# A minibinder for the GINS protein PSF2

A tryptophan set in a helix is the most distinctive residue of this site on PSF2, a subunit of the GINS DNA replication complex, here from Hemiptera. The structures and outcomes below are all computed predictions, and none has been tested experimentally.

Target sequence: MDPAEIEFLAEKQLISIIPKFNLNHTIHLISGDIGPFRSGIPVRVPIWLAINLKQRQKCNIVVPEWMNVETLEERKENEKQSEFFTKMPNEHYMEVSRMLFETAGDEIQKIDEIRTVLKDIWDLRMSKLKASINKFIKSDTGIAQLDHLTQLEINSVRPLLPDSLNIISSLEKDQDSDGEDNSQSQNRASSSFAQ

Starting minibinder, 93 residues: SNGSYRVLPVDPDDPEAVLEWLREAREALERLEGVELTARRFAIAVLDFDEDGTILAIIAEVDEDGENWEPKEVKDFKSADEYVDYAEELINQ

Co-folded model of the target and the binder:
Amino acid sequence: MDPAEIEFLAEKQLISIIPKFNLNHTIHLISGDIGPFRSGIPVRVPIWLAINLKQRQKCNIVVPEWMNVETLEERKENEKQSEFFTKMPNEHYMEVSRMLFETAGDEIQKIDEIRTVLKDIWDLRMSKLKASINKFIKSDTGIAQLDHLTQLEINSVRPLLPDSLNIISSLEKDQDSDGEDNSQSQNRASSSFAQ
Amino acid sequence: SNGSYRVLPVDPDDPEAVLEWLREAREALERLEGVELTARRFAIAVLDFDEDGTILAIIAEVDEDGENWEPKEVKDFKSADEYVDYAEELINQ
């Protein structure tokens, strides 16, 4: 999976918004249902929709619970202390953060501190990954030590890995299962006329 | 119905004509739920109507069965005429 496909999958991630309008019905998309909306009532939507609505001033975006300095500093400390990769709050934590920094920065307190801690977490995990790759190349061990690594992080080091390493192929195969988000029986649009 | 989107042309300065057009546009979209799906390529899912006549919608690709709606774009229409022209273009693809 290349980096553009990883960012596309991140846009399908759900996020909470507070709509400024009403939609009295549900739109059934292949990736999940949209609506109903009540003005002022939080609802979860795909990030691609949240961004479009925010840009048109039709919603406020609710910042994810993990996206604060205190939580991310704890994650950073846990990552420092662990020999293995720790589980990230979202499989697309960097992609989600970048999209929200670009479109909803006004809704994020201490955005520069959050940016810094996220970079620190990224650097820690990349340092571990590069060290693990070196040990693996020199020996036949270490495959299980890649648990909790995100697709974006793997693809950042892909040029460093020989094609003969099964770890990358195995991780890409496992990560593709995130694309199955709902069954599609009938997808119809009903307009709710905001009359 | 044959999968056609049909709305009446309206004078934006005539509030009764705008209201009737919006009602008929809603009825046309509702008819889409029962449309024969052998040639369908796109659907429009309206999210919001503003009082100035602006329409916000999701444009989706639809498979041959009409059951799977893949979002492609979020689009504004500044008038009823703009919406009708776009819908007719989609039908004629």
């Amino acid at each position: 999976m290349d980096p553009a496909e990883i960012e596309f999958l991140a846009e399908k991630q759900l996020i909470s918004i507070i709509p400024k309008f009403n939609l009295n019905h549900t739109i059934h998309l292949i990736s999940g249902d949209i609506g109903p909306f009540r003005s002022g009532i939080p609802v979860r939507v795909p990030i691609w929709l949240a961004i479009n609505l925010k840009q048109r001033q039709k919603c406020n975006i609710v910042v994810p619970e993990w996206m604060n300095v205190e939580t991310l500093e704890e994650r950073k400390e846990n990552e420092k202390q662990s020999e293995f990769f720790t589980k990230m709050p979202n499989e697309h934590y960097m992609e989600v953060s970048r999209m929200l920094f670009e479109t909803a920065g006004d809704e994020i307190q201490k955005i520069d501190e959050i940016r810094t801690v996220l970079k620190d977490i990224w650097d820690l995990r990349m340092s571990k990954l590069k060290a693990s790759i070196n040990k693996f190349i020199k020996s036949d061990t270490g495959i299980a030590q890649l648990d909790h690594l995100t697709q974006l992080e793997i693809n950042s080091v892909r040029p460093l890995l020989p094609d003969s390493l099964n770890i990358i192929s195995s991780l890409e195969k496992d990560q593709d299962s995130d694309g199955e988000d709902n069954s599609q029986s009938q997808n119809r649009a009903s307009s709710s006329f905001a009359q | 119905s044959n999968g056609s989107y049909r709305v009446l042309p309206v004078d934006p300065d005539d509030p009764e004509a705008v209201l009737e057009w919006l009602r008929e546009a809603r009825e046309a979209l509702e008819r889409l739920e029962g449309v024969e799906l052998t040639a369908r390529r796109f659907a429009i899912a309206v999210l919001d109507f503003d009082e100035d006549g602006t329409i916000l919608a999701i444009i989706a690709e639809v498979d041959e069965d009409g059951e799977n709606w893949e979002p492609k774009e979020v689009k504004d229409f500044k008038s009823a005429d703009e919406y009708v022209d776009y819908a007719e273009e989609l039908i004629n693809q």

Each round makes one or two mutations in the incumbent, the best binder design so far, and compares the variant with it. Mutations are carried forward only when predicted binding improves.

## The binder's sheet and loops

Round 1 makes L47P and D50G, both in the binder's third strand, and predicted binding is reduced. Neither the start nor the variant can be placed reliably on the target, so there are no contacts to compare. Proline and glycine both tend to destabilize strands, which may matter here, but their effects cannot be separated.

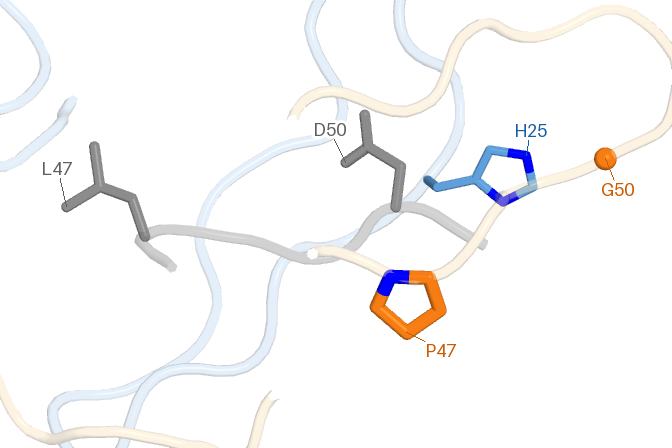
L47P and D50G with target H25, showing old side chains in gray, new ones in orange and the target residue in blue. Here and below, any dashes link polar atoms that lie close in one sampled model; the text follows the consensus of the predictions, so the two can differ.

Round 2 tries L37D in the second strand and leaves predicted binding essentially unchanged. A hydrophobic side chain becomes a charged one, but the binder's position is uncertain both before and after, so the result says little about what this position prefers.

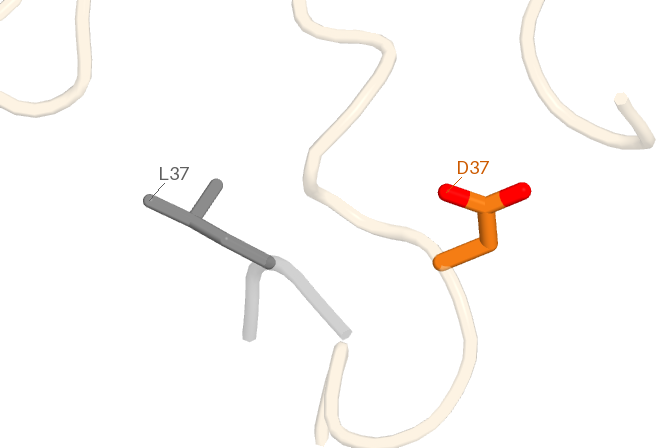
L37D, with no target residue close enough to be drawn.

In round 3, E67R in a loop and E70D in the fifth strand together make no appreciable difference to predicted binding. One reverses a charge and the other shortens an acidic side chain. The binder still has no dependable placement, and neither mutation is kept.

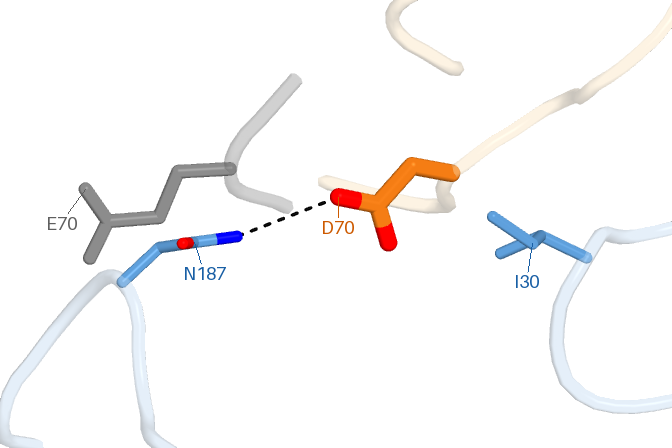
E70D with target I30 and N187, the old binder overlaid on the new pose.

K75E, the fifth-strand mutation of round 4, is predicted to impair binding. It adds negative charge to an already acidic binder, but with both complexes uncertain, no contact accounts for the loss. The start remains the incumbent.

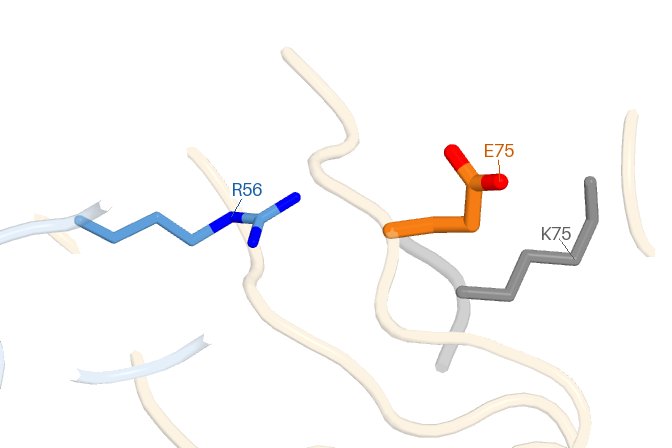
K75E with target R56.

## The binder's first helix

Round 5 makes R26L, and predicted binding is improved. The binder now takes up a well-defined position on the target, although its L26 makes no consistent contact there. Leucine suits a helix and might help this one settle against the rest of the binder, but that is an inference the contacts cannot confirm. The R26L design becomes the incumbent.

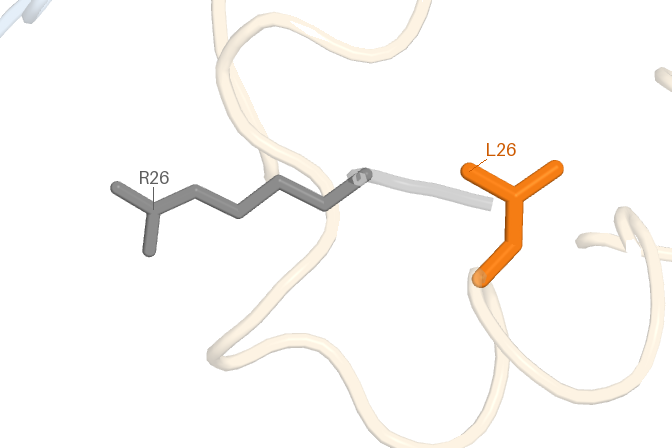
R26L, with no target residue near enough to show.

## The sheet and its edges at the target surface

Round 6 puts A60M in the fourth strand, for a predicted loss. Binder A60 has no persistent contact with the target, and with methionine the arrangement of the complex becomes uncertain. The longer side chain may need room that is not available, though no lost contact at this position explains the result.

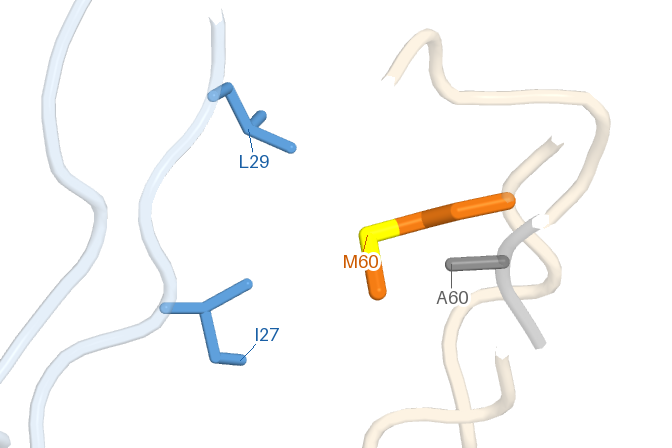
A60M with target I27 and L29.

With L56D in round 7, also in the fourth strand, predicted binding is sharply reduced. Binder L56 rests against target R56 and K58, whereas the aspartate variant cannot be placed with confidence. An acid might seem a natural partner for these basic residues, but arginine and lysine carry their charges on long hydrocarbon stems. Leucine probably packs along those stems, which a short, charged aspartate does poorly.

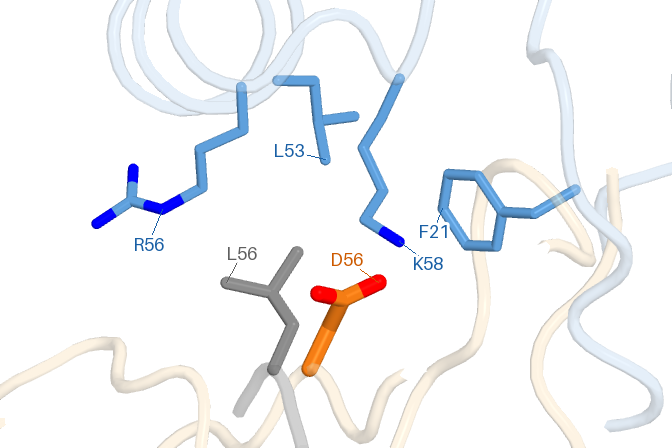
L56D overlaid on the earlier pose, with target F21, L53, R56 and K58.

Round 8 combines G34T in the second strand with P71I in the fifth, and the predicted loss is large. In the incumbent, G34 has no steady partner, while P71 nestles against target L29 and W48. The variant has no reliable binding position. Proline rings often pack well on tryptophan, so disturbing that fit is a plausible cause, but G34T could also contribute.

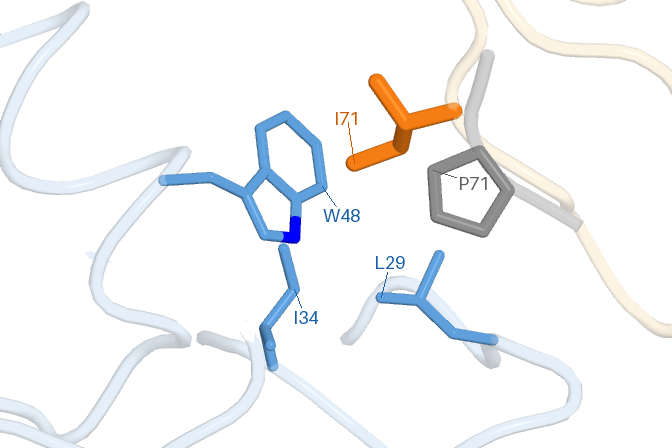
P71I with target L29, I34 and W48.

The loop mutation E33L, in round 9, leaves predicted binding about level. The binder shifts on the target, yet neither glutamate nor leucine holds a contact there. The added hydrophobic surface apparently finds nothing useful to cover, and the incumbent keeps E33.

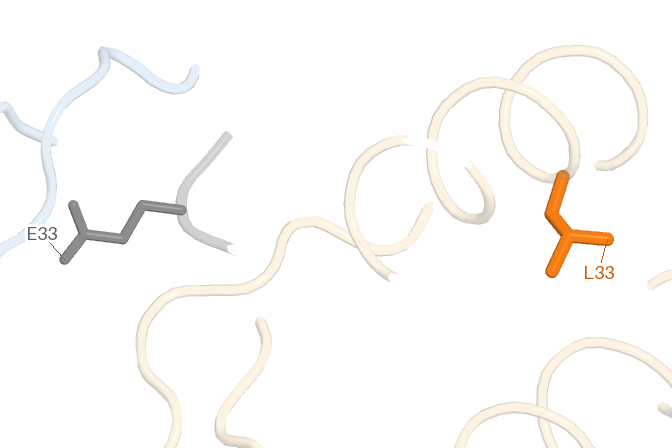
E33L, with no target residue within drawing range.

Round 10 makes D76M in the fifth strand and is predicted to impair binding severely. Binder D76 both packs against target R56 and forms a salt bridge with it. Methionine could offer packing but no opposite charge, and the variant's placement is unresolved. Read alongside round 7, this suggests that target R56 is best met by two kinds of neighbor, one hydrophobic and one acidic.

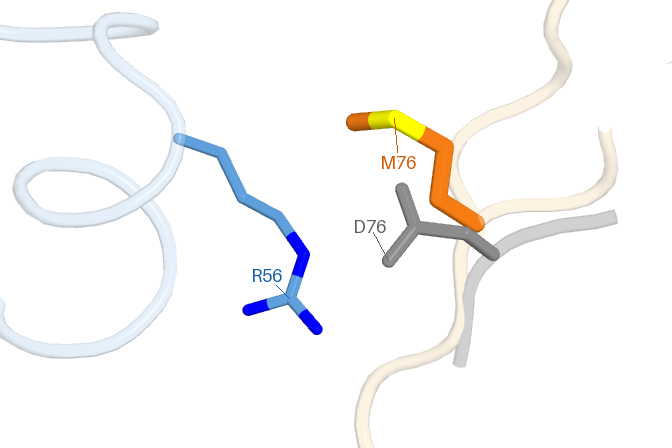
D76M with target R56.

In round 11, V74L in the same strand reduces predicted binding. Binder V74 lies against target W48 and N52, and its backbone makes a hydrogen bond to target R56. With leucine, no trustworthy arrangement emerges. Valine is compact and branches close to the backbone, which suits a strand, while leucine reaches farther and may crowd the target's helix.

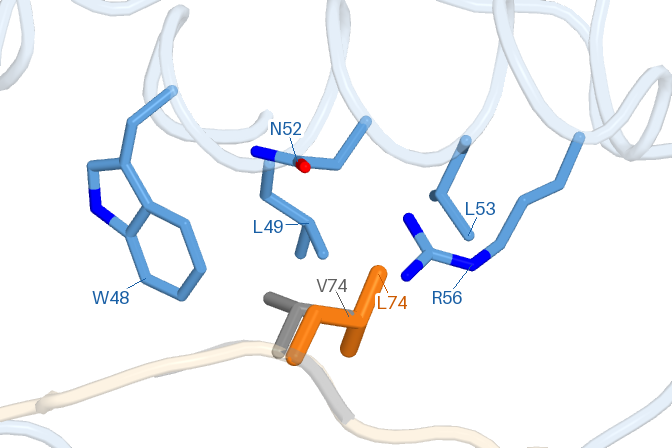
V74L with target W48, L49, N52, L53 and R56.

L47F in the third strand brings a large predicted loss in round 12. Binder L47 only grazes target F21, N22, L23, I27, I34 and L49, so a larger hydrophobic residue might be expected to fill the space. Instead, the phenylalanine variant loses its defined position. Light contact on several sides may mean that the space is already too narrow for a rigid ring. The incumbent still carries R26L alone.

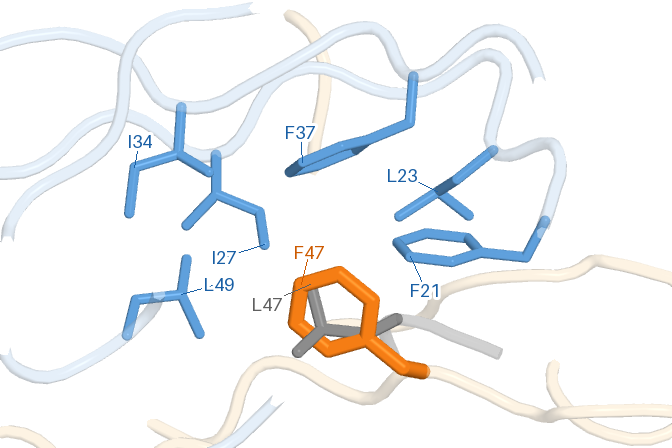
L47F with target F21, L23, I27, I34, F37 and L49.

## The second strand and the contacts with the target's strands

Round 13 makes T38I in the second strand, and predicted binding is greatly improved. Neither threonine nor isoleucine holds a contact with the target at this position. The binder shifts, however, and its I58 gains packing against target I34. Isoleucine keeps threonine's strand-friendly branching while replacing the hydroxyl with hydrocarbon, so it may act indirectly by firming up the binder's own packing. T38I joins R26L in the incumbent.

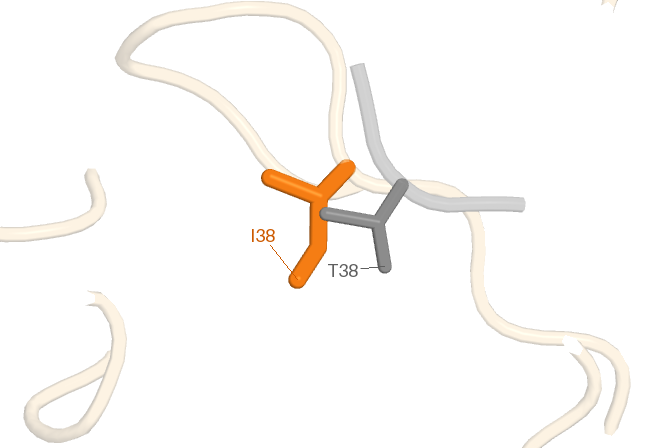
T38I, with no target residue close enough to appear.

W69H in the fifth strand, tried in round 14, strongly reduces predicted binding. Binder W69 packs against target L29 and forms a backbone-to-backbone hydrogen bond with target I30. Histidine keeps the hydrogen bond but loses the packing. The binder also shifts, and its I58 loses contact with target W48. Backbone pairing alone therefore seems insufficient, probably because the smaller, more polar ring cannot cover the hydrophobic strand as tryptophan does.

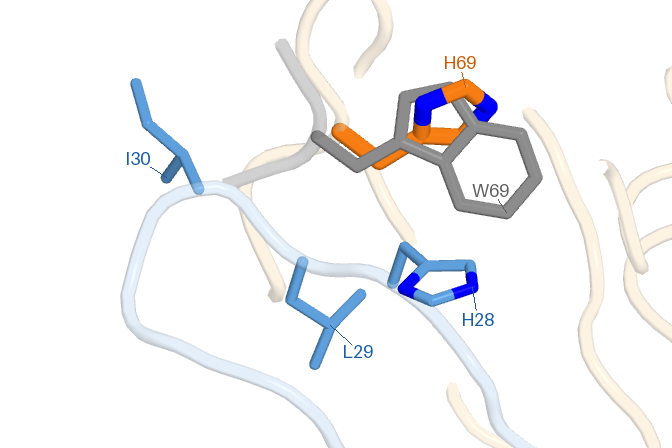
W69H with target H28, L29 and I30.

Round 15 pairs I58L in the fourth strand with W69S, at a heavy cost to predicted binding. In the incumbent, I58 touches target I34 and W48, while W69 covers target L29 and pairs with the backbone of target I30. The variant cannot be positioned reliably. Removing the tryptophan is a likely cause given round 14, but the share due to I58L is unknown.

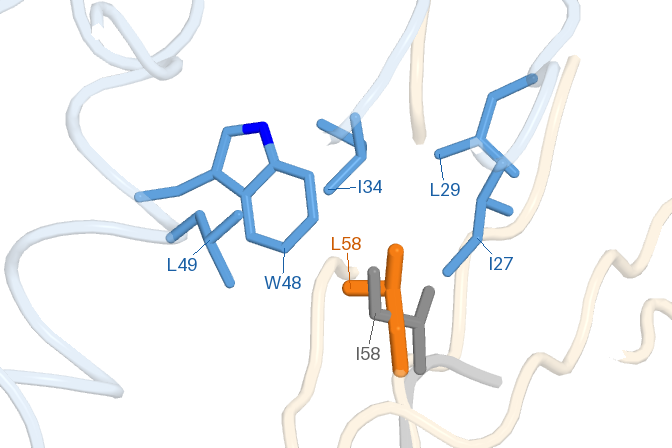
I58L with target I27, L29, I34, W48 and L49.

## The target's loops and the binder's periphery

Round 16 makes G34Y in the second strand and K78R in a loop, for a predicted gain. Binder G34, which by this stage has a backbone hydrogen bond to target H25, gives way to a tyrosine that packs against target L23 instead. Binder position 78 has no lasting target contact as either lysine or arginine. Elsewhere, binder W69 gains packing with target I27, and binder I58 loses its contact with target W48. Covering a leucine with an aromatic ring is a reasonable explanation, but neither mutation is tested alone. Both pass into the incumbent.

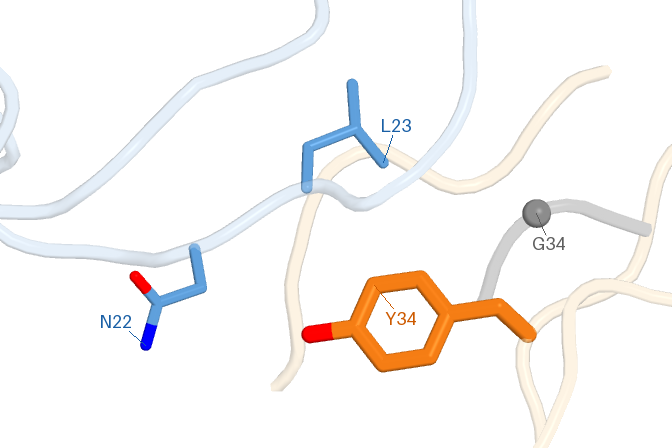
G34Y with target N22 and L23, the old binder overlaid on the new pose.

In round 17, L26R restores the starting residue in the first helix, and predicted binding is practically unchanged. Neither side chain engages the target consistently. The advantage of leucine in round 5 thus appears to depend on the rest of the sequence, and the mutations added since may make it dispensable. The incumbent retains L26.

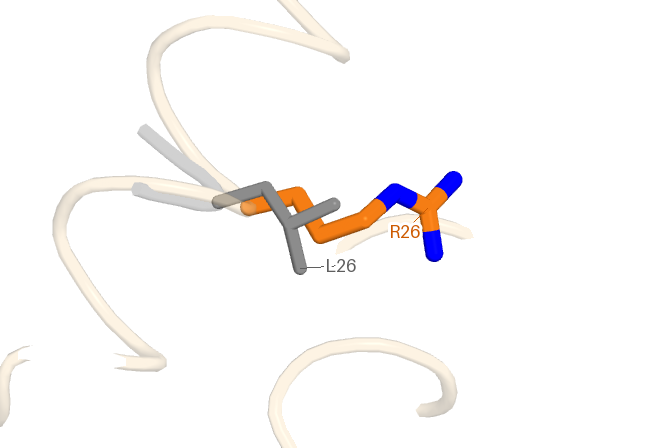
L26R, with no target residue near enough to be drawn.

Round 18 combines E36Q in the second strand with L56Y in the fourth, and predicted binding is greatly reduced. Binder E36 makes a hydrogen bond to target H25, and binder L56 lies against target R56 and K58. The variant has no dependable placement. Glutamine can still form hydrogen bonds but lacks the charge, and tyrosine may be too bulky for the leucine's place. Either or both could be responsible, and neither is kept.

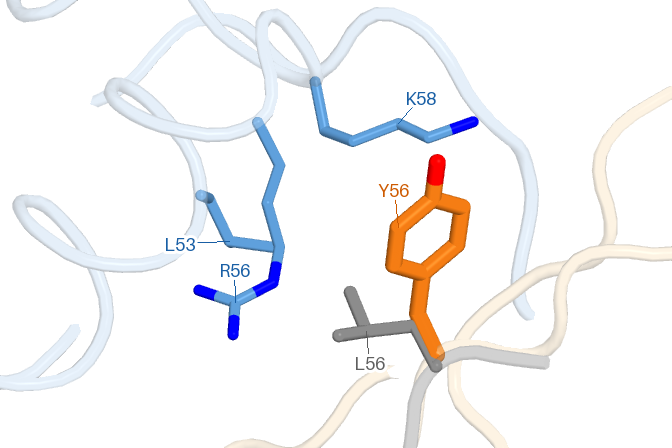
L56Y with target L53, R56 and K58.

## The whole interface

The best design is the incumbent from round 16, carrying R26L, G34Y, T38I and K78R. Its predicted binding is greatly improved over the start, and its interface is modelled with confidence.

Final sequence: SNGSYRVLPVDPDDPEAVLEWLREALEALERLEYVELIARRFAIAVLDFDEDGTILAIIAEVDEDGENWEPKEVKDFRSADEYVDYAEELINQ

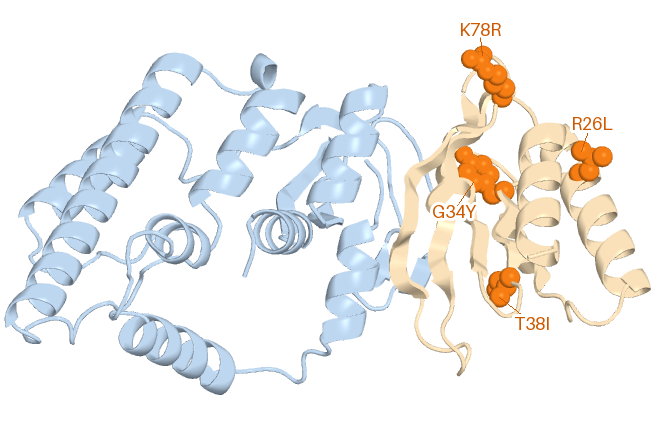
The whole final complex, with the target in pale blue, the binder in pale orange and side chains that differ from the start as orange spheres.

The predictions favor a binder sheet that brings closely fitted hydrophobic side chains to the target's strands and its tryptophan. Binder position 69 is best served by a large aromatic residue: W69 covers target I27 and L29 and pairs with the backbone of target I30, against which binder N68 and E70 also pack. Compact residues suit the surroundings of target W48, with binder P71 meeting it alongside target L29, and binder V74 alongside target N52. Binder I58 on target I34 and binder A45 on target I27 complete this patch, though neither is varied alone.

At the target's basic edge, the predictions favor an aliphatic residue flanked by acids. Binder L56 packs against target R56 and K58, binder D76 forms a salt bridge with the arginine, and binder D48 and D50 form salt bridges with the lysine. At the loop holding target L23 and H25, the favored design offers aromatic packing from Y5 and Y34 and a hydrogen bond from E36, although their separate contributions are untested. Away from direct contact, isoleucine is strongly preferred to threonine at binder position 38.

The changes to avoid, by these predictions, are extra bulk at binder positions 47, 60 and 74, an acid at 56, loss of the acid at 76 and a smaller polar residue at 69.